Editing a minibinder against an archaeal ArsR-type protein

A tyrosine stands out on the strand that borders this binding site, beside a hydrophobic patch formed partly by helices. The target is an HTH arsR-type domain-containing protein from Archaea, possibly a single domain of it, and the binder has 91 residues. All structures and binding outcomes here come from models, and none has been measured.

Target: MESAMREKDISRLLTDEYAERILVATQTEPRSVQEISDRYNIPIAACYRKIHELEEAGFLKVAEIVTTPKGKTMKLYRSLLKSAVLVYEDGTFRVKFDFDYEKDINGKWIELNSSNGS

Starting binder: DEEIEVTEGNVSVRIEVDGNSYTLTFRQDGDSTDDAEEVLEEVLRQLENHRVLRIFAPFFEELLQVVRGASDAPYIVLFVFVLIRYLRRRQ

Folding the sequences together gives this model.
Amino acid sequence: MESAMREKDISRLLTDEYAERILVATQTEPRSVQEISDRYNIPIAACYRKIHELEEAGFLKVAEIVTTPKGKTMKLYRSLLKSAVLVYEDGTFRVKFDFDYEKDINGKWIELNSSNGS
Amino acid sequence: DEEIEVTEGNVSVRIEVDGNSYTLTFRQDGDSTDDAEEVLEEVLRQLENHRVLRIFAPFFEELLQVVRGASDAPYIVLFVFVLIRYLRRRQ
Repeated sequence: MESAMREKDISRLLTDEYAERILVATQTEPRSVQEISDRYNIPIAACYRKIHELEEAGFLKVAEIVTTPKGKTMKLYRSLLKSAVLVYEDGTFRVKFDFDYEKDINGKWIELNSSNGS
Repeated sequence: DEEIEVTEGNVSVRIEVDGNSYTLTFRQDGDSTDDAEEVLEEVLRQLENHRVLRIFAPFFEELLQVVRGASDAPYIVLFVFVLIRYLRRRQ
């Protein structure tokens, strides 16, 4: 469930148009799901689902929780992707991402060509 | 083996081949995206002089077009998505 499914999910995520928009939208500043959905033309249900997929994969995190003057709380998401290293060898692609999070940077190699029939 | 490394401001691209292993490294320090186009143009200029690495020229040409069309977008995200799409399309 964990590693193998995550690698398959990551390969799918890295070609997903909504995932791309969300990561672009949140790289420079934290944004709420509603703001991303409204400003970047992503249906709200799909946006919520994709944000959770990206958070689970490690590409997105809750950076802030703010309270509006009316007392509602709102999560603001941020992508802090700093670098990507891709290695191609013997028909296999591996990628390592580094993020600028307050905790340790995720530096694990992920094989991208591990589609079931590869 | 061959190597290209271009850095401008907070944007860096490195490309190398060592034996049968190809490595592409993309890095963005901070929030500036102003230098991405300049870095990519220089990478393309250097690729012309490399016997093996110039196989990446079509990818970097496509990436440059994407960066030009998406002004103010963080290039590191664009690099990753364009690269993965490019690789999957060729396979």

The binder's third strand pairs with the target's backbone from Lys82 to Tyr88, while its third helix covers the hydrophobic patch. Each round edits the incumbent, the best binder so far, beginning with the starting design.

Round 1 changes aspartate 18 to arginine and tyrosine 22 to phenylalanine. Asp18 has no steady target contact, while Tyr22 pairs with and rests against target Tyr88. The result is a predicted gain, and both edits stay. Arg18 remains uninvolved, but Phe22 also reaches target Phe93. That nonpolar contact may help, though neither edit is tested alone.

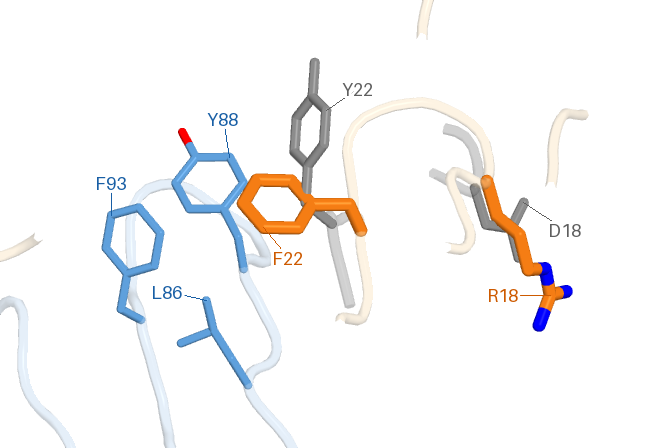
Tyrosine 22 to phenylalanine and aspartate 18 to arginine, with target Leu86, Tyr88 and Phe93; old side chains are gray, new ones orange and target residues blue. Throughout, dashed lines are the polar contacts of just the one model drawn; the text follows the consensus of the predictions, so the two can differ.

Round 2 takes phenylalanine 26 to tyrosine and leucine 78 to glutamate. Phe26 pairs with target Ala84, and Leu78 grazes target Glu20 and Val24. Predicted affinity falls sharply, so the incumbent stands. Tyr26 keeps its pairing and Glu78 hydrogen-bonds to target Gln27, but binder Phe22 and Leu24 lose packing. Added polarity may disturb the binder's core.

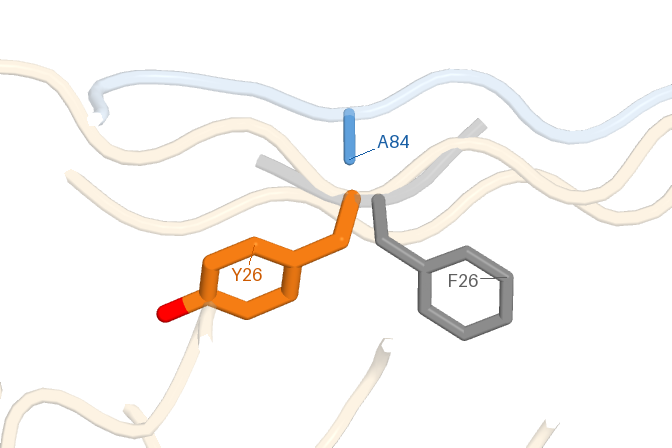
Phenylalanine 26 to tyrosine, with target Ala84.

Round 3 combines asparagine 20 to glutamine, arginine 27 to glutamate and aspartate 31 to glycine. Asn20 brushes target Tyr88, Arg27 touches target Lys82 and Ser83, and Asp31 forms a salt bridge with target Arg78. The set is predicted to be neutral and is dropped. Removing the like-charge pairing with Lys82 may offset the lost salt bridge, or both may matter little.

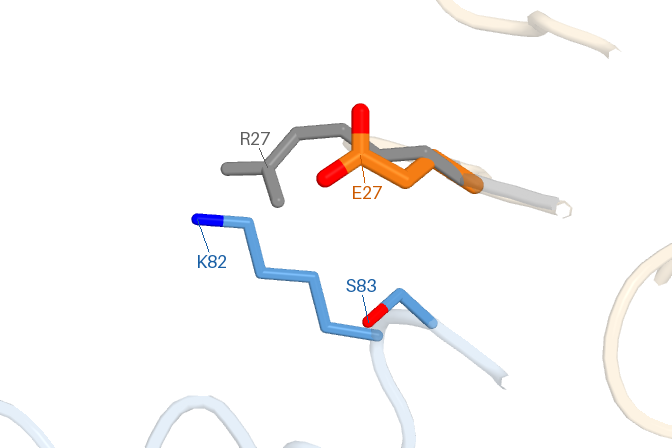
Arginine 27 to glutamate, with target Lys82 and Ser83.

Round 4 edits the helix: isoleucine 84 to phenylalanine and leucine 87 to isoleucine. Ile84 contacts target Leu14, Thr15 and Leu112, and Leu87 contacts target Leu86 and Phe93. Predicted binding is improved, and this becomes the incumbent. Ile87 keeps the same partners, while Phe84 trades Thr15 for target Ser11 and Phe97. The ring may suit this nonpolar pocket, although size alone need not explain the result.

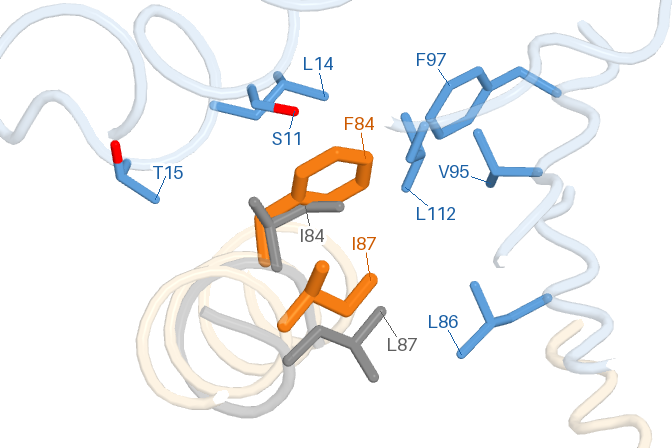
Isoleucine 84 to phenylalanine and leucine 87 to isoleucine, with target Leu14, Leu86, Phe97 and Leu112.

Round 5 tries phenylalanine 22 to methionine and isoleucine 87 to leucine, at positions facing target Tyr88 and target Leu86 and Phe93, respectively. Predicted binding is unchanged, and neither edit stays. Met22 loses packing against Tyr88 but keeps the backbone bond. Restoring Leu87 at no evident cost suggests that Phe84 mattered more in round 4.

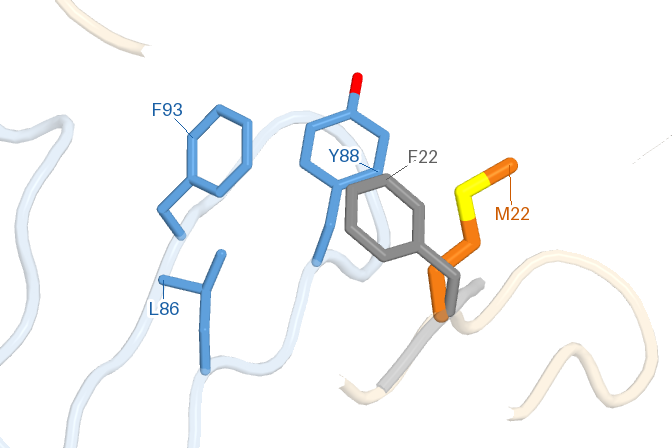
Phenylalanine 22 to methionine, with target Leu86, Tyr88 and Phe93.

Round 6 pairs threonine 25 to tyrosine with phenylalanine 81 to tyrosine. Thr25 touches target Val85, and Phe81 nestles among target Leu14, Thr15, Ala19, Glu20 and Leu23. The pair is computed to be unfavorable and is discarded. Tyr25 adds target Ser83, but Tyr81 retains only Thr15 and Glu20. Its hydroxyl probably fits poorly in the hydrophobic recess.

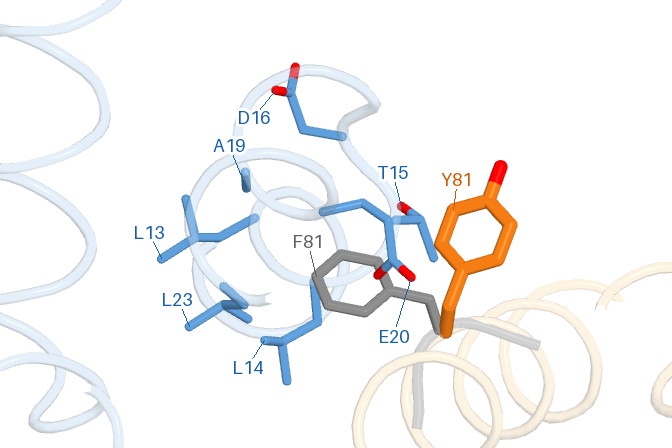
Phenylalanine 81 to tyrosine, with target Leu14, Ala19, Glu20 and Leu23.

Round 7 brings glutamate 5 to arginine, phenylalanine 22 to tyrosine and arginine 90 to glutamine. Only Phe22 has a steady target partner, Tyr88. Predicted affinity holds level, leaving the incumbent in place. Tyr22 makes the same contacts and Gln90 reaches target Phe93. Either ring seems acceptable at 22, which weakens the explanation for round 1.

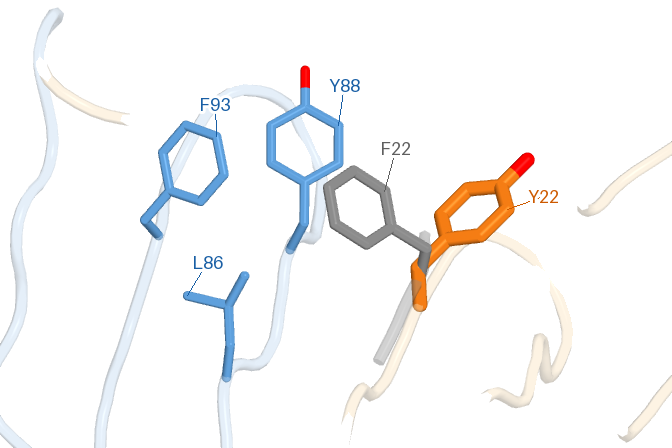
Phenylalanine 22 to tyrosine, with target Leu86, Tyr88 and Phe93.

Round 8 changes phenylalanine 22 to tyrosine, phenylalanine 26 to glycine and valine 77 to isoleucine. The rings' residues pair with target Tyr88 and Ala84, and Val77 touches target Leu23 and Val24. Predicted affinity rises, and all three edits carry forward. Both backbone pairings persist, Ile77 extends to target Gln27 and Leu81, and binder Phe79 now meets Ala84. Fuller packing at 77 or room freed at 26 could be responsible.

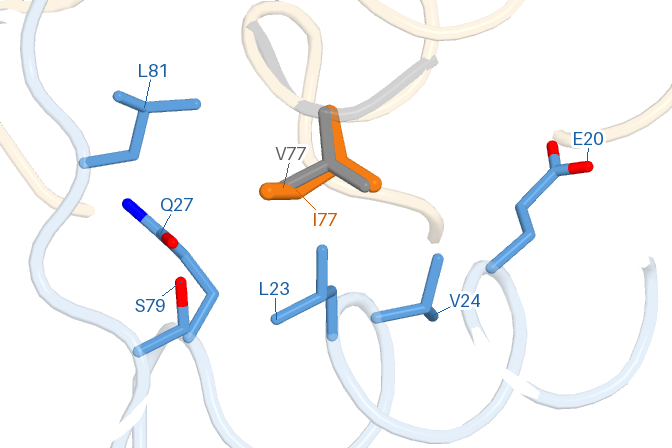
Valine 77 to isoleucine, with target Leu23, Val24, Gln27 and Leu81.

Round 9 tests leucine 24 to phenylalanine and phenylalanine 81 to proline. Leu24 pairs with target Leu86, and Phe81 fills the recess between target Leu14 and Leu23. A large predicted loss rules the pair out. Phe24 adds packing against Leu86, but Pro81 touches only target Glu20. Proline likely empties the recess and strains the helix.

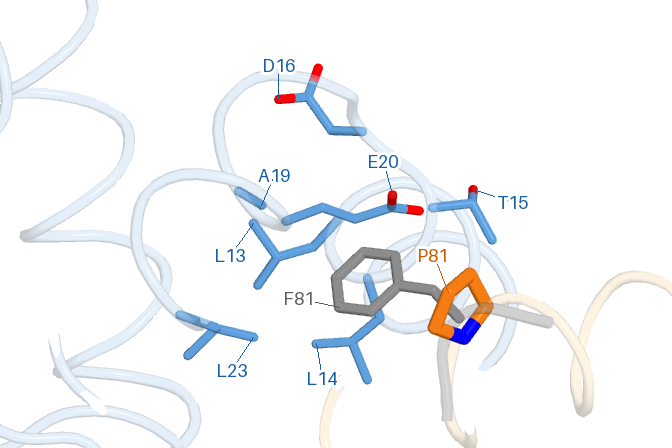
Phenylalanine 81 to proline, with target Leu14, Glu20 and Leu23.

Round 10 joins leucine 24 to glutamate, phenylalanine 84 to leucine and glutamine 91 to arginine. Leu24 pairs with target Leu86, Phe84 spans the pocket from target Ile10 to Phe97, and Gln91 hydrogen-bonds to the backbone of target Leu112. The combination is predicted to be strongly deleterious and is abandoned. The model cannot place this binder reliably, so contacts offer no explanation.

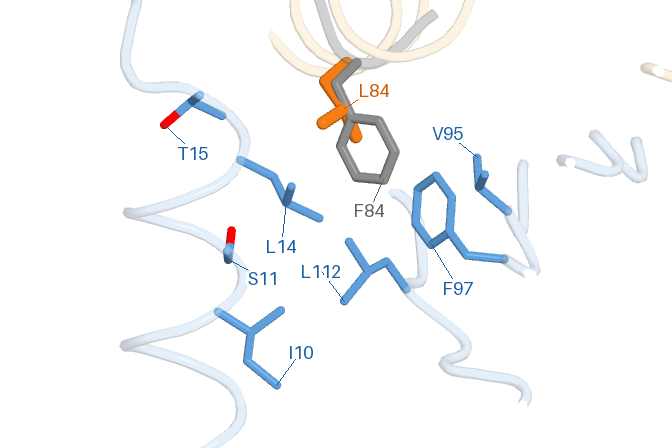
Phenylalanine 84 to leucine, with target Ile10, Leu14, Phe97 and Leu112.

Round 11 edits loops: asparagine 20 to arginine, arginine 51 to proline and serine 71 to proline. Asn20 skims target Tyr88 and Glu89, and the others lack steady target contacts. Predicted binding is greatly reduced, so the incumbent remains. None of the new residues engages the target steadily, yet the binder shifts and its Tyr22 unpairs from Tyr88. The prolines may distort the fold.

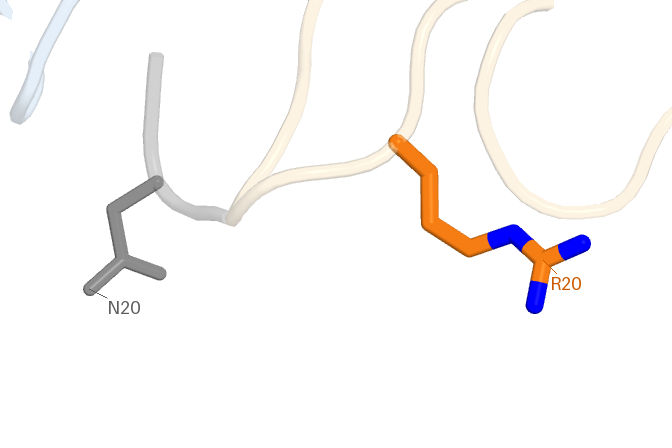
Asparagine 20 to arginine, with the old binder laid onto the new pose and no target residue near enough to draw.

Round 12 tries tyrosine 22 to phenylalanine and isoleucine 77 to leucine. Tyr22 meets target Tyr88, and Ile77 meets target Leu23, Val24, Gln27 and Leu81. This gives a predicted loss and is not kept. Phe22 preserves its contacts, but Leu77 misses Leu81, and binder Val80 and Phe81 leave target Leu14. Isoleucine's branching probably seats the helix better.

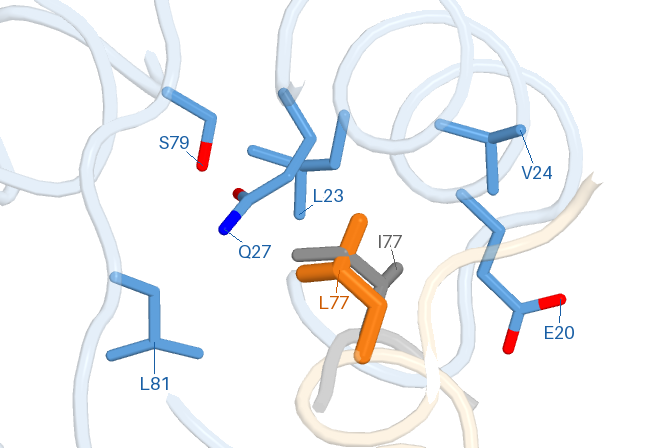
Isoleucine 77 to leucine, with target Leu23, Val24, Gln27 and Leu81.

Round 13 takes isoleucine 77 to methionine, phenylalanine 81 to glutamine and phenylalanine 84 to threonine. Together, the old residues cover the patch around target Leu14, Leu23 and Phe97. The set is computed to be highly unfavorable and is rejected. Met77 retains only Leu23, Gln81 hydrogen-bonds to target Glu20, and Thr84 touches target Ser11 and Thr15. The new bond apparently cannot replace so much nonpolar packing.

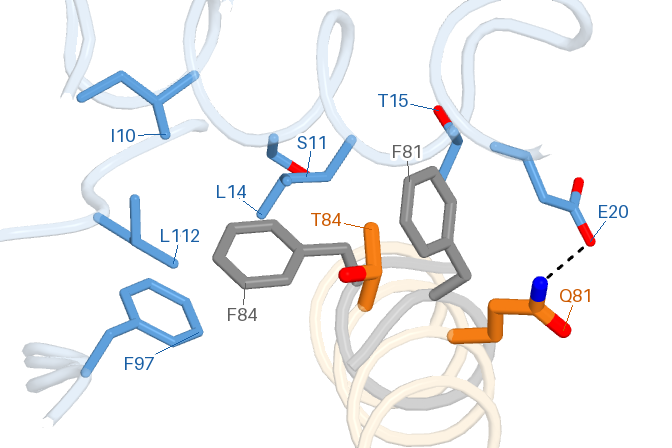
Phenylalanine 84 to threonine and phenylalanine 81 to glutamine, with target Ser11, Leu14, Thr15 and Glu20.

Round 14 changes arginine 27 to lysine and phenylalanine 84 to valine. Arg27 lies against target Ser83 near Lys82, and Phe84 occupies the pocket around target Leu14. Predicted binding is about the same, and the incumbent stays. Lys27 keeps Ser83 and avoids the close like charge, while Val84 touches only target Leu14 and Thr15. Either these effects cancel or the ring is dispensable here.

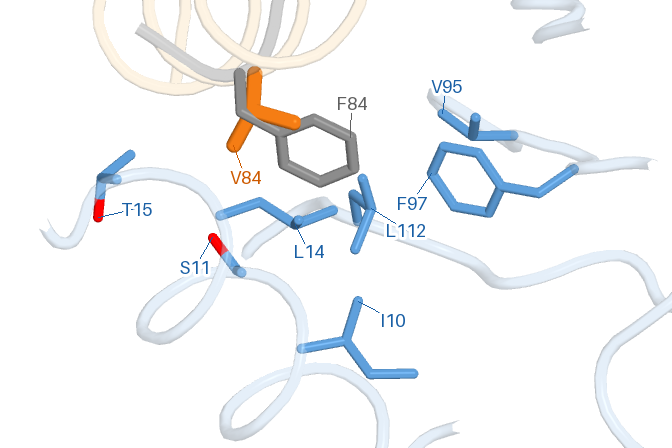
Phenylalanine 84 to valine, with target Leu14, Thr15, Phe97 and Leu112.

Round 15 makes the edits aspartate 29 to tyrosine and aspartate 31 to asparagine. These loop residues form salt bridges with target Lys82 and Arg78, respectively. The pair is predicted to be neutral and is set aside. Both bridges vanish, though Asn31 still touches target Thr28. Water may compete well for these peripheral charges.

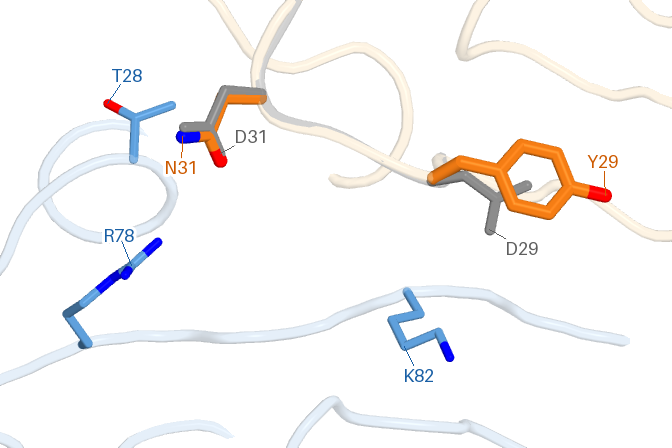
Aspartate 31 to asparagine and aspartate 29 to tyrosine, with target Thr28, Arg78 and Lys82.

Round 16 combines leucine 24 to glutamate with aspartate 29 to serine. Leu24 pairs with target Leu86, and Asp29 bonds to target Lys82. Predicted affinity hardly moves, so nothing carries forward. Ser29 loses its partner, while Glu24 keeps the backbone bond and leans against Leu86. Glu24 alone is therefore unlikely to explain round 10.

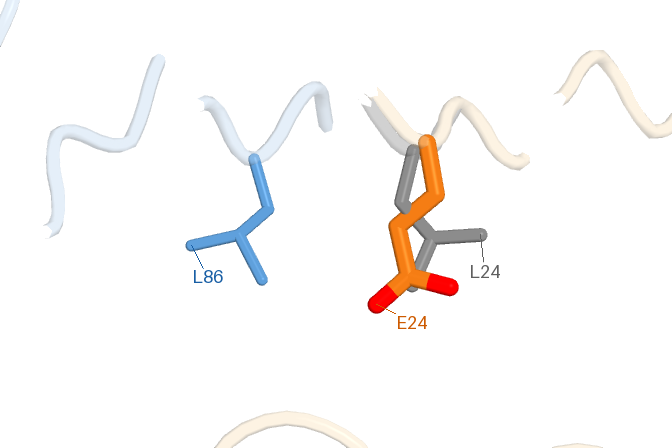
Leucine 24 to glutamate, with target Leu86.

Round 17 introduces serine 21 to arginine and alanine 70 to arginine. Ser21 touches target Glu89, and Ala70 has no steady partner. With no clear predicted gain or loss, the incumbent holds. Arg21 adds target Val87, and Arg70 forms a salt bridge with target Glu20. Again, an ion pair at the rim seems to be worth little.

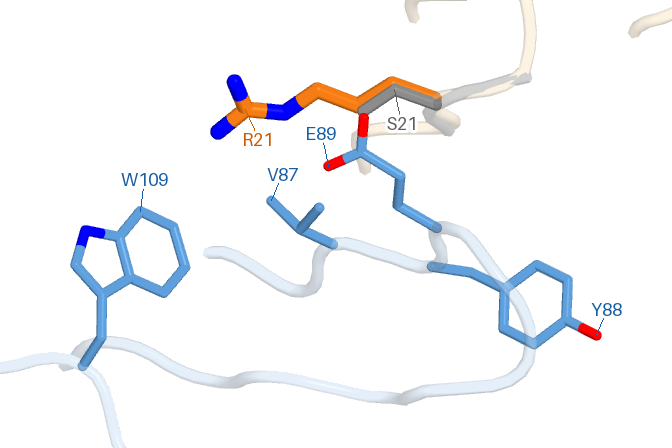
Serine 21 to arginine, with target Val87, Tyr88 and Glu89.

Round 18 tests phenylalanine 81 to tryptophan and isoleucine 87 to glycine. Phe81 sits between target Leu14 and Leu23, and Ile87 contacts target Leu86, Phe93 and Leu112. Predicted affinity falls steeply, and both edits are dropped. Trp81 trades target Ala19 and Leu23 for Asp16, while Gly87 loses its partners. An oversized ring and a gap in the packing may both contribute.

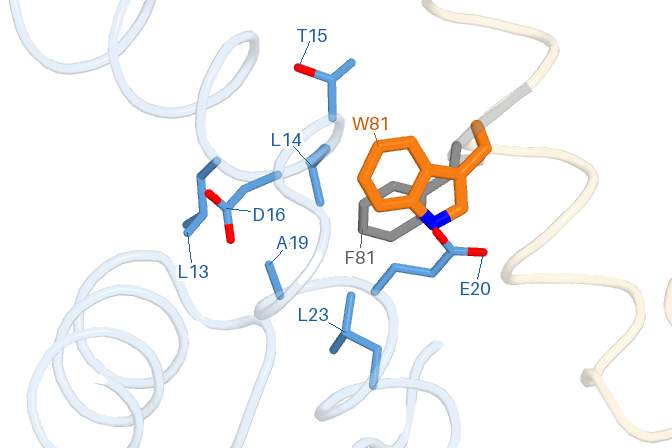
Phenylalanine 81 to tryptophan, with target Leu14, Asp16, Ala19 and Leu23.

The best design is the round 8 incumbent, a large predicted gain over the start, with a confidently modelled interface. It differs from the start at Arg18, Gly26, Ile77, Phe84 and Ile87.

Final binder: DEEIEVTEGNVSVRIEVRGNSYTLTGRQDGDSTDDAEEVLEEVLRQLENHRVLRIFAPFFEELLQVVRGASDAPYIILFVFVLFRYIRRRQ

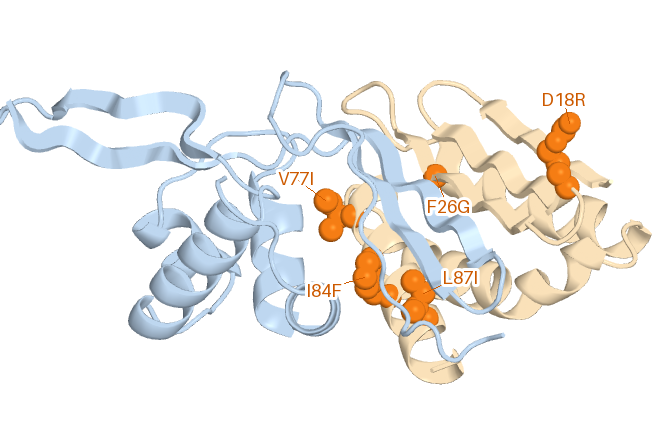
The whole final complex, with the target pale blue, the binder pale orange and side chains that differ from the start as orange spheres.

The predictions favor a binder that pairs its backbone at 22, 24, 26 and 28 with target Tyr88, Leu86, Ala84 and Lys82, with considerable freedom in side chains at the first three. They are stricter about the helix. It does best with isoleucine at 77 against target Leu23 and Leu81, and with phenylalanine at 81, where every replacement accompanies a predicted loss. Position 84 suits a hydrophobic side chain against target Leu14, with phenylalanine reaching furthest and valine tolerated, while 87 accepts isoleucine or leucine against target Leu86 and Phe93. Although the edits come in groups, the results argue against polar residues, proline or glycine on this helical face, against new loop prolines, and against relying on peripheral salt bridges.